# Redesigning a minibinder for a Leptospira membrane-binding protein

The target is a membrane-binding protein from Leptospira, or possibly one domain of it. Its site offers an exposed strand edge beside hydrophobic side chains, bordered by loops bearing polar and acidic residues.

Target sequence: MDNDPEISLGLESTYFYKGQKFSGKMKSIHPNGTIRITSFLNGLEDGPTIDIFPDGQRSAEYFYKQGKRTGIHRGWYENGKARFQYSYQDDLAVGDHWEWHEDGKVYRYAKFENGINVGTKVWRKDGKIYSNYTYSPERLYGVIGSKLCFKLKGDETNKKTIINP

Starting minibinder, 86 residues: DKLDMKFEFDVDGHELEVTIGEKKRKKDDDDDDDDDDRIYTFTVRLVGSPPKRKFPFQMRNPDPDGFYKQIAKIAMAAYKQLKKQQ

This is the structural model for those sequences.
Amino acid sequence: MDNDPEISLGLESTYFYKGQKFSGKMKSIHPNGTIRITSFLNGLEDGPTIDIFPDGQRSAEYFYKQGKRTGIHRGWYENGKARFQYSYQDDLAVGDHWEWHEDGKVYRYAKFENGINVGTKVWRKDGKIYSNYTYSPERLYGVIGSKLCFKLKGDETNKKTIINP
Amino acid sequence: DKLDMKFEFDVDGHELEVTIGEKKRKKDDDDDDDDDDRIYTFTVRLVGSPPKRKFPFQMRNPDPDGFYKQIAKIAMAAYKQLKKQQ
């Protein structure tokens, strides 16, 4: 009876699934009391995913369309202050990405265009800017290691621009 | 530390529960590398039914980006099996 053609068992530790795709909400409960509620449509994340602190406050919200990140994703500290705000379209980071310290002061800002970081600004705890980067599109991230070893146009012109959002 | 998560679903008006059970690691050699041998066992039950069943599902080297999706697939396959036994 366990030879239902819709269910197959693999000896190599991969369970072969022929069954229905799930639509609805899945509640994931971590031992520390945090909860994640994930929305599915036809087996893929679709709609909101909500993280919840043990006290019932929302700790994060994420949005998906058919398995791809979309919309504005937010997170909060237990004191209710914003922790992060990211924007996505079709799994690509776009627009303004913010991160804050627990006291509400900004920690990091990055701007993305079609998944590419085009500038990052980092603040020190005292509010002074610690790091401020601008990346030109002709400098491909990760093409030459972690250092972006592309020749700057610096011997002729240095197009490295400081982004001040 | 033991991964000890619980997942709850509403399927066709029935509440289905998936619990991550044992994490096994290949012990033959040593601890010098890779977690490809991490194996998780899942227990699936219909809430309100006394018998729990462990399924032969094992997850090696789970993909963090697809983890929740894999749990949902396991739950649906097990649900069909559990309903046939009713």

All structures and binding outcomes here are computed predictions, not measurements. Each variant mutates the working design, the best one so far.

## 1. Met5Asn and Ile71Tyr

Within the binder, Met5Asn with Ile71Tyr sharply decreases predicted affinity. Met5 originally rests on target His30 and Ile71 on target Met26, but the variant cannot be placed reliably. Lost hydrophobic packing or crowding by tyrosine could be responsible.

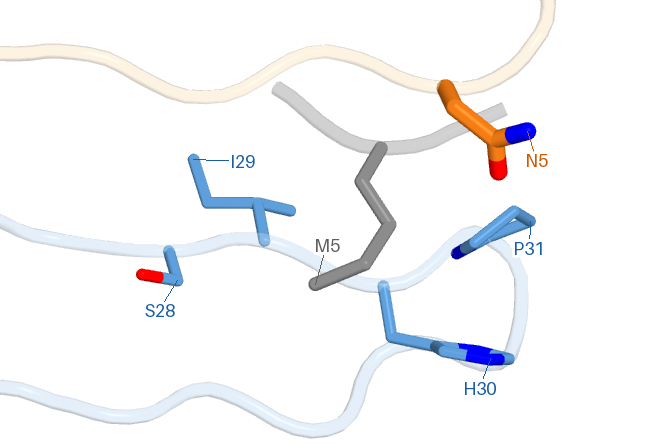
Met5Asn overlaid on the earlier pose, with the old side chain gray, the new one orange, and target Ser28, Ile29, His30 and Pro31 blue. Dashes in these pictures mark polar contacts in a single prediction; the text goes by what most predictions agree on, which may be fewer bonds.

## 2. Phe9His and Ala72Val

Relative to the working design, Phe9His with Ala72Val is expected to bind far worse. Both original residues touch target Phe22, with Phe9 also reaching target Met26 and Ala72 target Phe40. No convincing arrangement emerges, perhaps because this greasy patch resists histidine's polarity or valine's bulk.

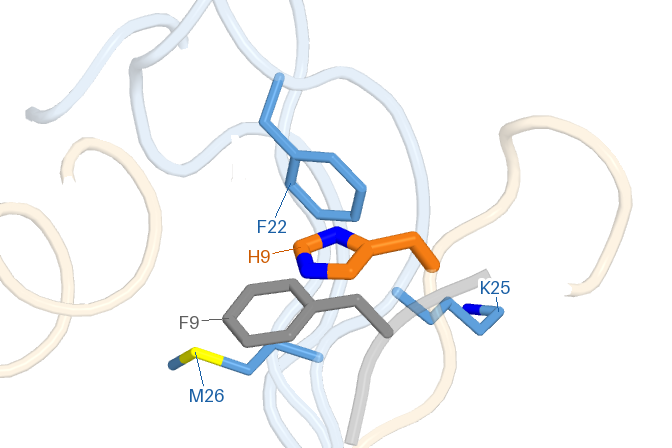
Phe9His overlaid on the earlier pose, near target Phe22, Lys25 and Met26.

## 3. Phe9Leu and Met76Gln

Carrying Phe9Leu and Met76Gln, the modelled complex appears much less stable. Phe9 and Met76 both lean on target Phe22, from the binder's first strand and helix respectively. The variant's placement is uncertain, and this pair alone cannot tell us which mutation costs more.

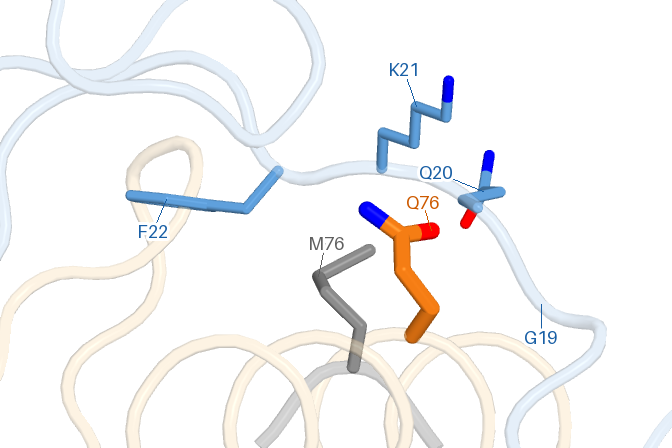
Met76Gln overlaid on the earlier pose, near target Gln20, Lys21 and Phe22.

## 4. Phe7Lys and Arg60Lys

The pair Phe7Lys and Arg60Lys is predicted to underperform the working design badly, with no dependable pose. Phe7 covers target Met26 and Ser28, whereas Arg60 only grazes target Glu12. Putting a charge on the hydrophobic surface seems the likelier problem.

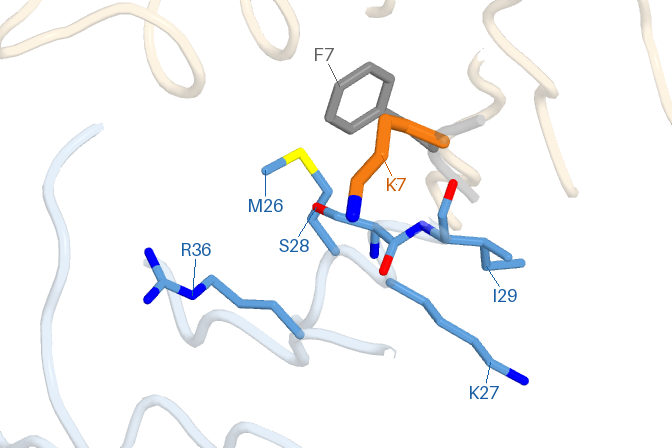
Phe7Lys overlaid on the earlier pose, near target Met26, Ser28 and Arg36.

## 5. Gly21Tyr and Lys80Glu

Gly21Tyr with Lys80Glu increases the binder's predicted affinity, and this variant replaces the start as the working design. Binder position 80 trades a salt bridge with target Glu6 for packing against target Gln20, while position 21 makes no lasting contact either way. The binder shifts, and its Lys73 leaves target Tyr17. These contacts do not readily explain the gain.

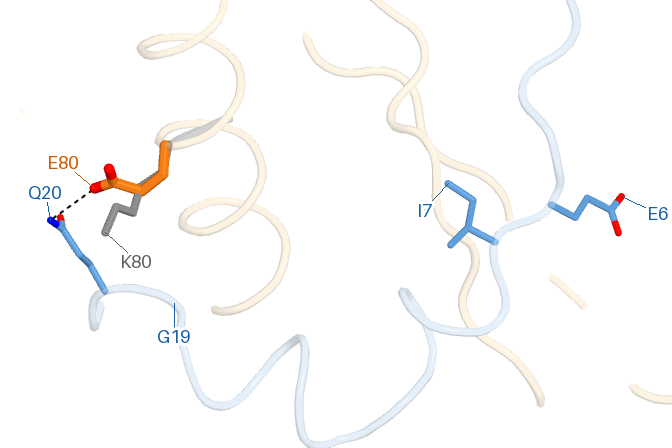
Lys80Glu with target Glu6, Ile7, Gly19 and Gln20.

## 6. Pro56Arg and Met76Gln

Compared with the working design, Pro56Arg with Met76Gln is predicted to bind worse. Arg56 loses proline's faint contact with target Pro5 and Ile7. Gln76 keeps methionine's target partners, Gln20 and Phe22, and adds target Lys21. The helix gains other contacts too, but a polar amide may cover an aromatic ring less well than methionine.

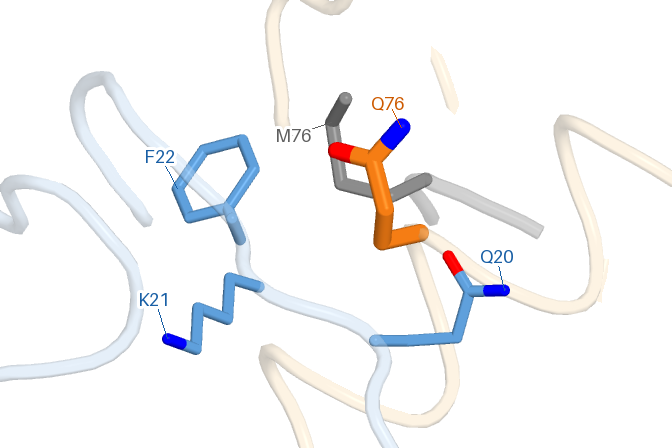
Met76Gln with target Gln20, Lys21 and Phe22.

## 7. Lys69Arg and Ala77Met

With Lys69Arg and Ala77Met, the modelled complex appears more stable, and both are carried forward. Lys69 only skims the surface, whereas Arg69 lies against target Leu44 and forms a salt bridge with target Glu45. Binder position 77 switches from target Tyr15 to Tyr17. Either longer side chain could help by reaching the target better.

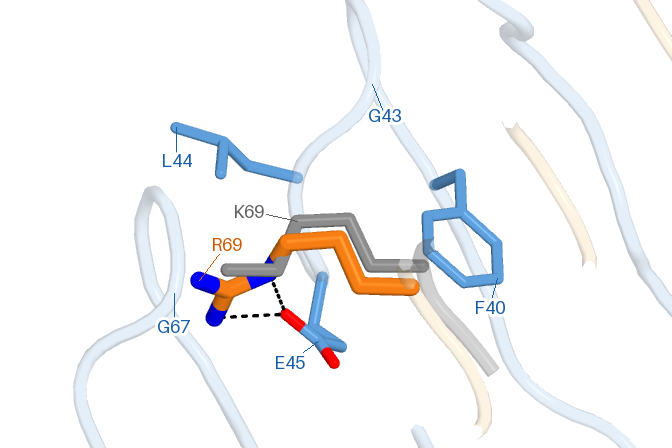
Lys69Arg with target Phe40, Leu44 and Glu45.

## 8. Gln58Ser and Glu80Trp

Together, Gln58Ser and Glu80Trp fall far behind the working design in predicted binding. Gln58 only brushes target Glu6, Ile7 and Leu9, as Glu80 does target Tyr17 and Gln20. Such light contacts do not explain why the variant lacks a reliable pose, though tryptophan may be too bulky.

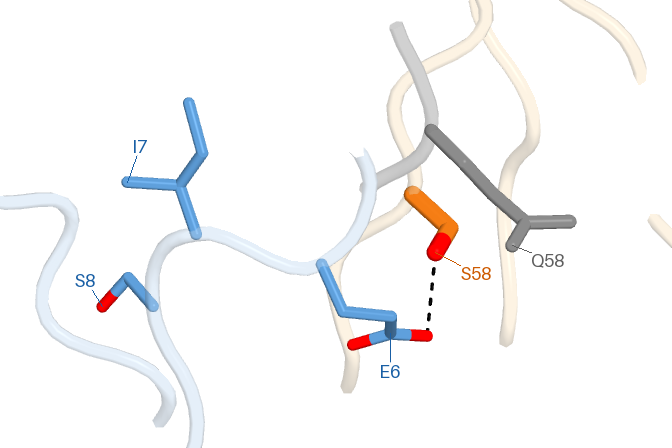
Gln58Ser with target Glu6, Ile7 and Ser8.

## 9. Lys6Ser and Pro56Val

Within the binder, Lys6Ser with Pro56Val leaves predicted affinity about the same. Ser6 gives up lysine's packing on target Ile29 but keeps the backbone hydrogen bond, which needs no particular side chain. Val56, like proline, only grazes the target. New contacts elsewhere bring no net benefit, and neither mutation is kept.

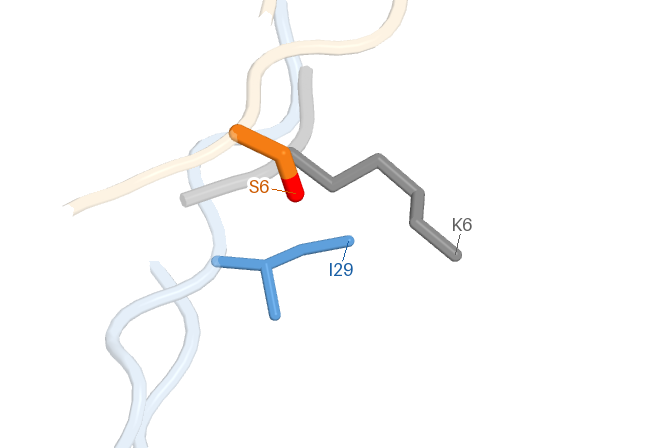
Lys6Ser beside target Ile29.

## 10. Glu8Lys and Lys54Pro

Relative to the working design, Glu8Lys with Lys54Pro is expected to bind far worse, and its position becomes uncertain. Glu8 pairs its backbone with target Lys27 and rests against that residue and target Ile29. A lysine here might repel target Lys27. Lys54 has no steady contact, but proline could distort its loop.

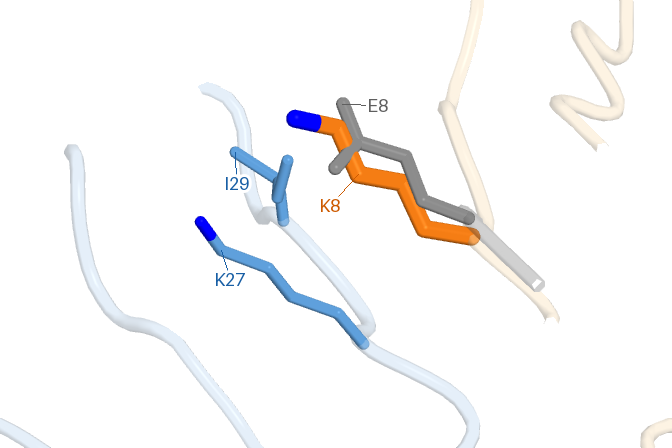
Glu8Lys overlaid on the earlier pose, near target Lys27 and Ile29.

## 11. Lys52Ala and Arg53Glu

Carrying Lys52Ala and Arg53Glu, the modelled complex appears about as stable as before, so the working design stands. Arg53's slight touch on target Asp2 disappears, and neither new residue engages the target. This binder loop seems peripheral enough here to tolerate a charge reversal.

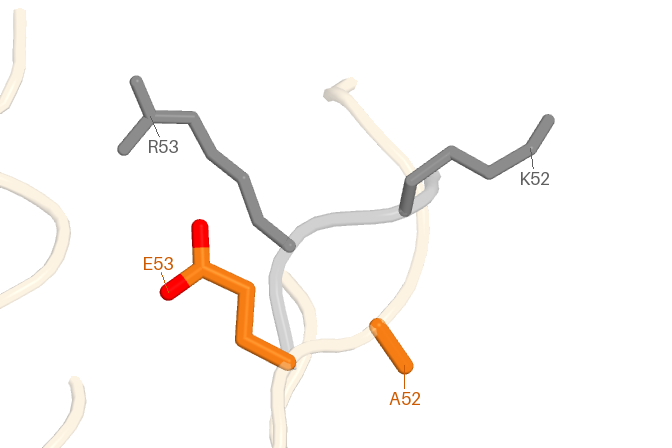
Arg53Glu and Lys52Ala, with the old binder overlaid on the new pose and no target residue close enough to draw.

## 12. Phe9Ile and Met76Gln

The combination of Phe9Ile and Met76Gln is predicted to trail the working design by a wide margin. Both replace residues that cover target Phe22, and no trustworthy pose remains. Glutamine's polarity is again a suspect, although isoleucine's branched shape may contribute.

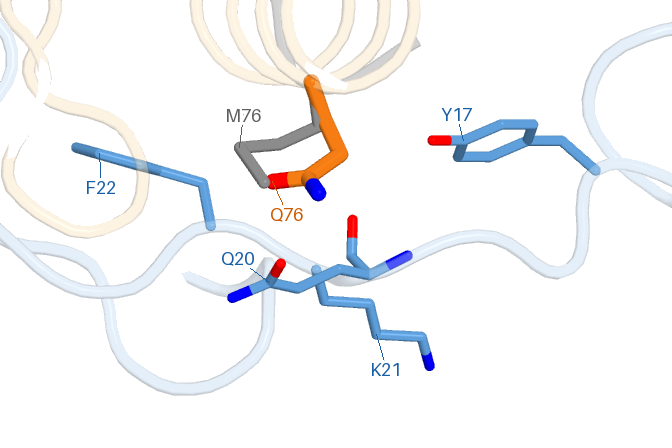
Met76Gln overlaid on the earlier pose, near target Tyr17, Gln20 and Phe22.

## 13. Lys6Ile and Gln58Lys

Lys6Ile with Gln58Lys does not appreciably alter predicted affinity, and neither is kept. Ile6 preserves the backbone bond and packing with target Ile29. Lys58 turns glancing contacts into a salt bridge with target Glu6 and backbone hydrogen bonds with target Ile7 and Leu9, while binder Glu8 slips off target Ile29. A richer-looking interface need not fare better.

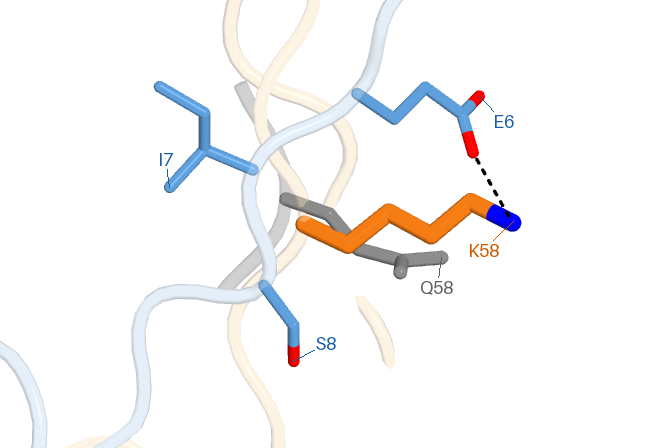
Gln58Lys with target Glu6, Ile7 and Ser8.

## 14. Lys6Asn and Tyr68Glu

Against the working design, Lys6Asn with Tyr68Glu is predicted to bind worse. Asn6 retains only the backbone bond to target Ile29, as serine did without apparent harm. Tyr68 lies across target Met26 and Arg36; in a shifted pose, Glu68 still touches the methionine and forms a salt bridge with the arginine, but sits near target Glu45. Repulsion and the lost ring may outweigh that bridge.

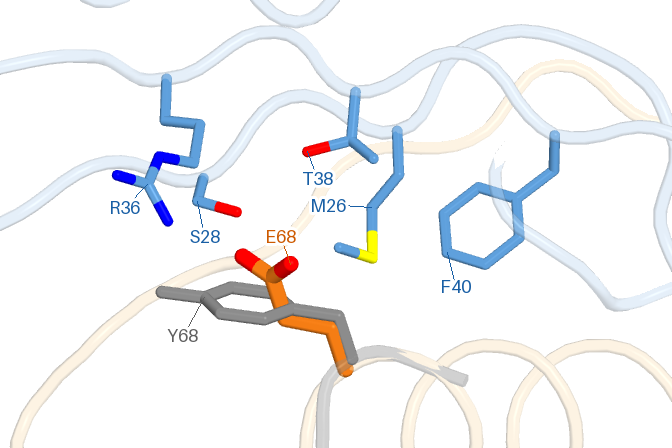
Tyr68Glu near target Met26, Arg36 and Phe40, with the old binder overlaid on the new pose.

## 15. Arg53Met and Lys54Arg

With Arg53Met and Lys54Arg, the computed complex looks about as stable as the working design, which stays. These loop positions, previously just grazing target Asp2, now brush target Ile7 and, through Arg54, target Glu6. The binder shifts and its Glu80 gains a hydrogen bond to target Tyr17, without evident benefit.

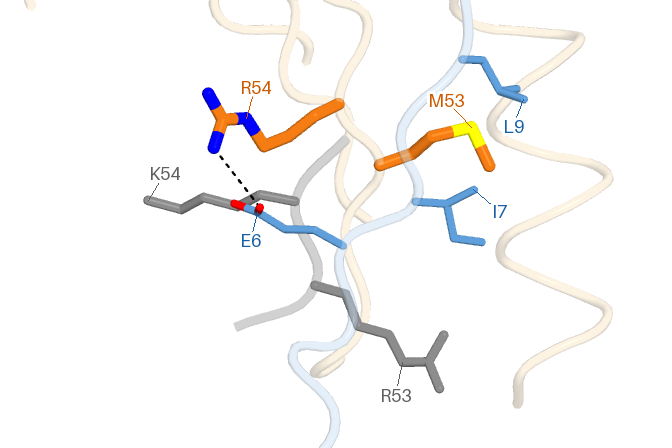
Lys54Arg and Arg53Met near target Glu6, Ile7 and Leu9, with the old binder overlaid on the new pose.

## 16. Ala72Lys and Met76Gln

The pair Ala72Lys and Met76Gln greatly underperforms the working design in predicted binding, leaving no credible pose. Ala72 nestles against target Phe22 and Phe40, where a long, charged lysine probably fits poorly. Replacing binder Met76 over the same target Phe22 may compound the problem.

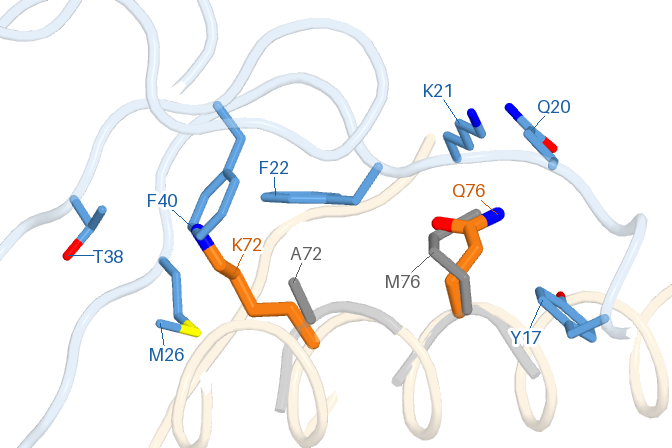
Met76Gln and Ala72Lys overlaid on the earlier pose, near target Gln20, Phe22 and Phe40.

## 17. Phe9Leu and Pro56Arg

Within the binder, Phe9Leu with Pro56Arg increases predicted affinity, and both are kept. Leucine preserves phenylalanine's contacts with target Phe22 and Met26. Where Pro56 hardly touched target Ile7, Arg56 makes a backbone hydrogen bond to it and a salt bridge with target Glu6. Binder Phe55, Phe57 and Met59 now settle onto target Ile7, Leu9 and Leu11 respectively.

Replacing proline supplies a backbone NH, which may encourage this strand pairing. Both mutations fared poorly earlier alongside Met76Gln, which points toward the glutamine, although the working design has also changed since.

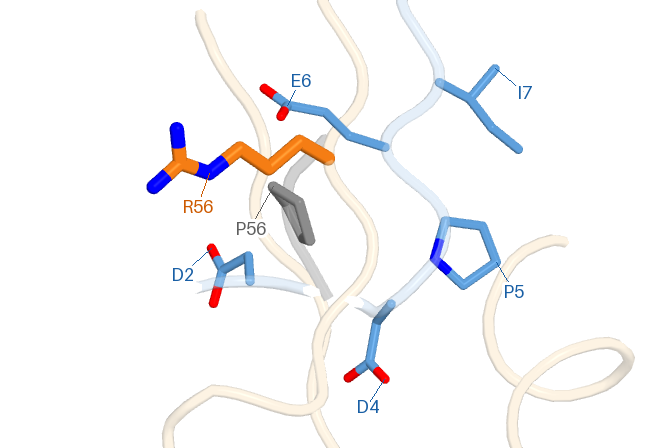
Pro56Arg with target Asp4, Glu6 and Ile7.

## The final design

Variant 17 is the best overall, with a confidently modelled interface and far better predicted binding than the start. It carries Phe9Leu, Gly21Tyr, Pro56Arg, Lys69Arg, Ala77Met and Lys80Glu.

Final sequence: DKLDMKFELDVDGHELEVTIYEKKRKKDDDDDDDDDDRIYTFTVRLVGSPPKRKFRFQMRNPDPDGFYRQIAKIAMMAYEQLKKQQ

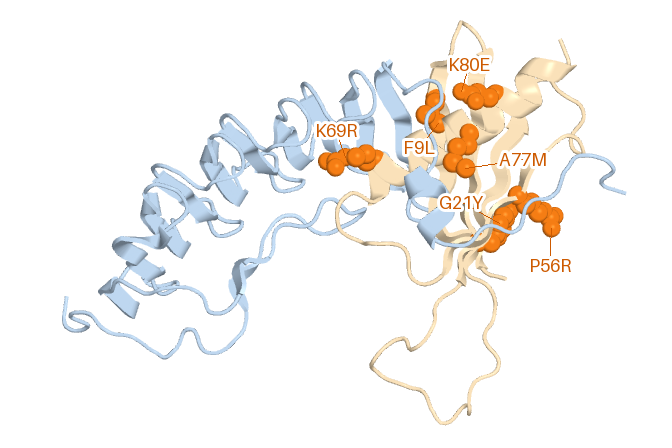
The final complex, with the target pale blue, the binder pale orange and side chains that differ from the start as orange spheres.

## What this target wants

Mutations came in pairs, so preferences at single positions are inferences. The predictions favor a hydrophobic cover for target Phe22, Met26 and Phe40. The binder supplies it with aromatic rings at 7 and 68, leucine or phenylalanine at 9, valine at 11, isoleucine at 71, a small alanine at 72 and methionine at 76.

They also favor backbone pairing: binder positions 6 and 8 with target Ile29 and Lys27, and binder Arg56, flanked by hydrophobic residues, with target Ile7. Around the edge, binder Arg56 and Arg69 meet target Glu6 and Glu45, while binder Met77 and Glu80 engage target Tyr17. Side chains at binder positions 6, 52 and 53 appear forgiving.

The predictions argue against polar or charged replacements in the hydrophobic cover, especially Met76Gln, against extra bulk at binder positions 71, 72 and 80, and against combining lysine at 8 with proline at 54.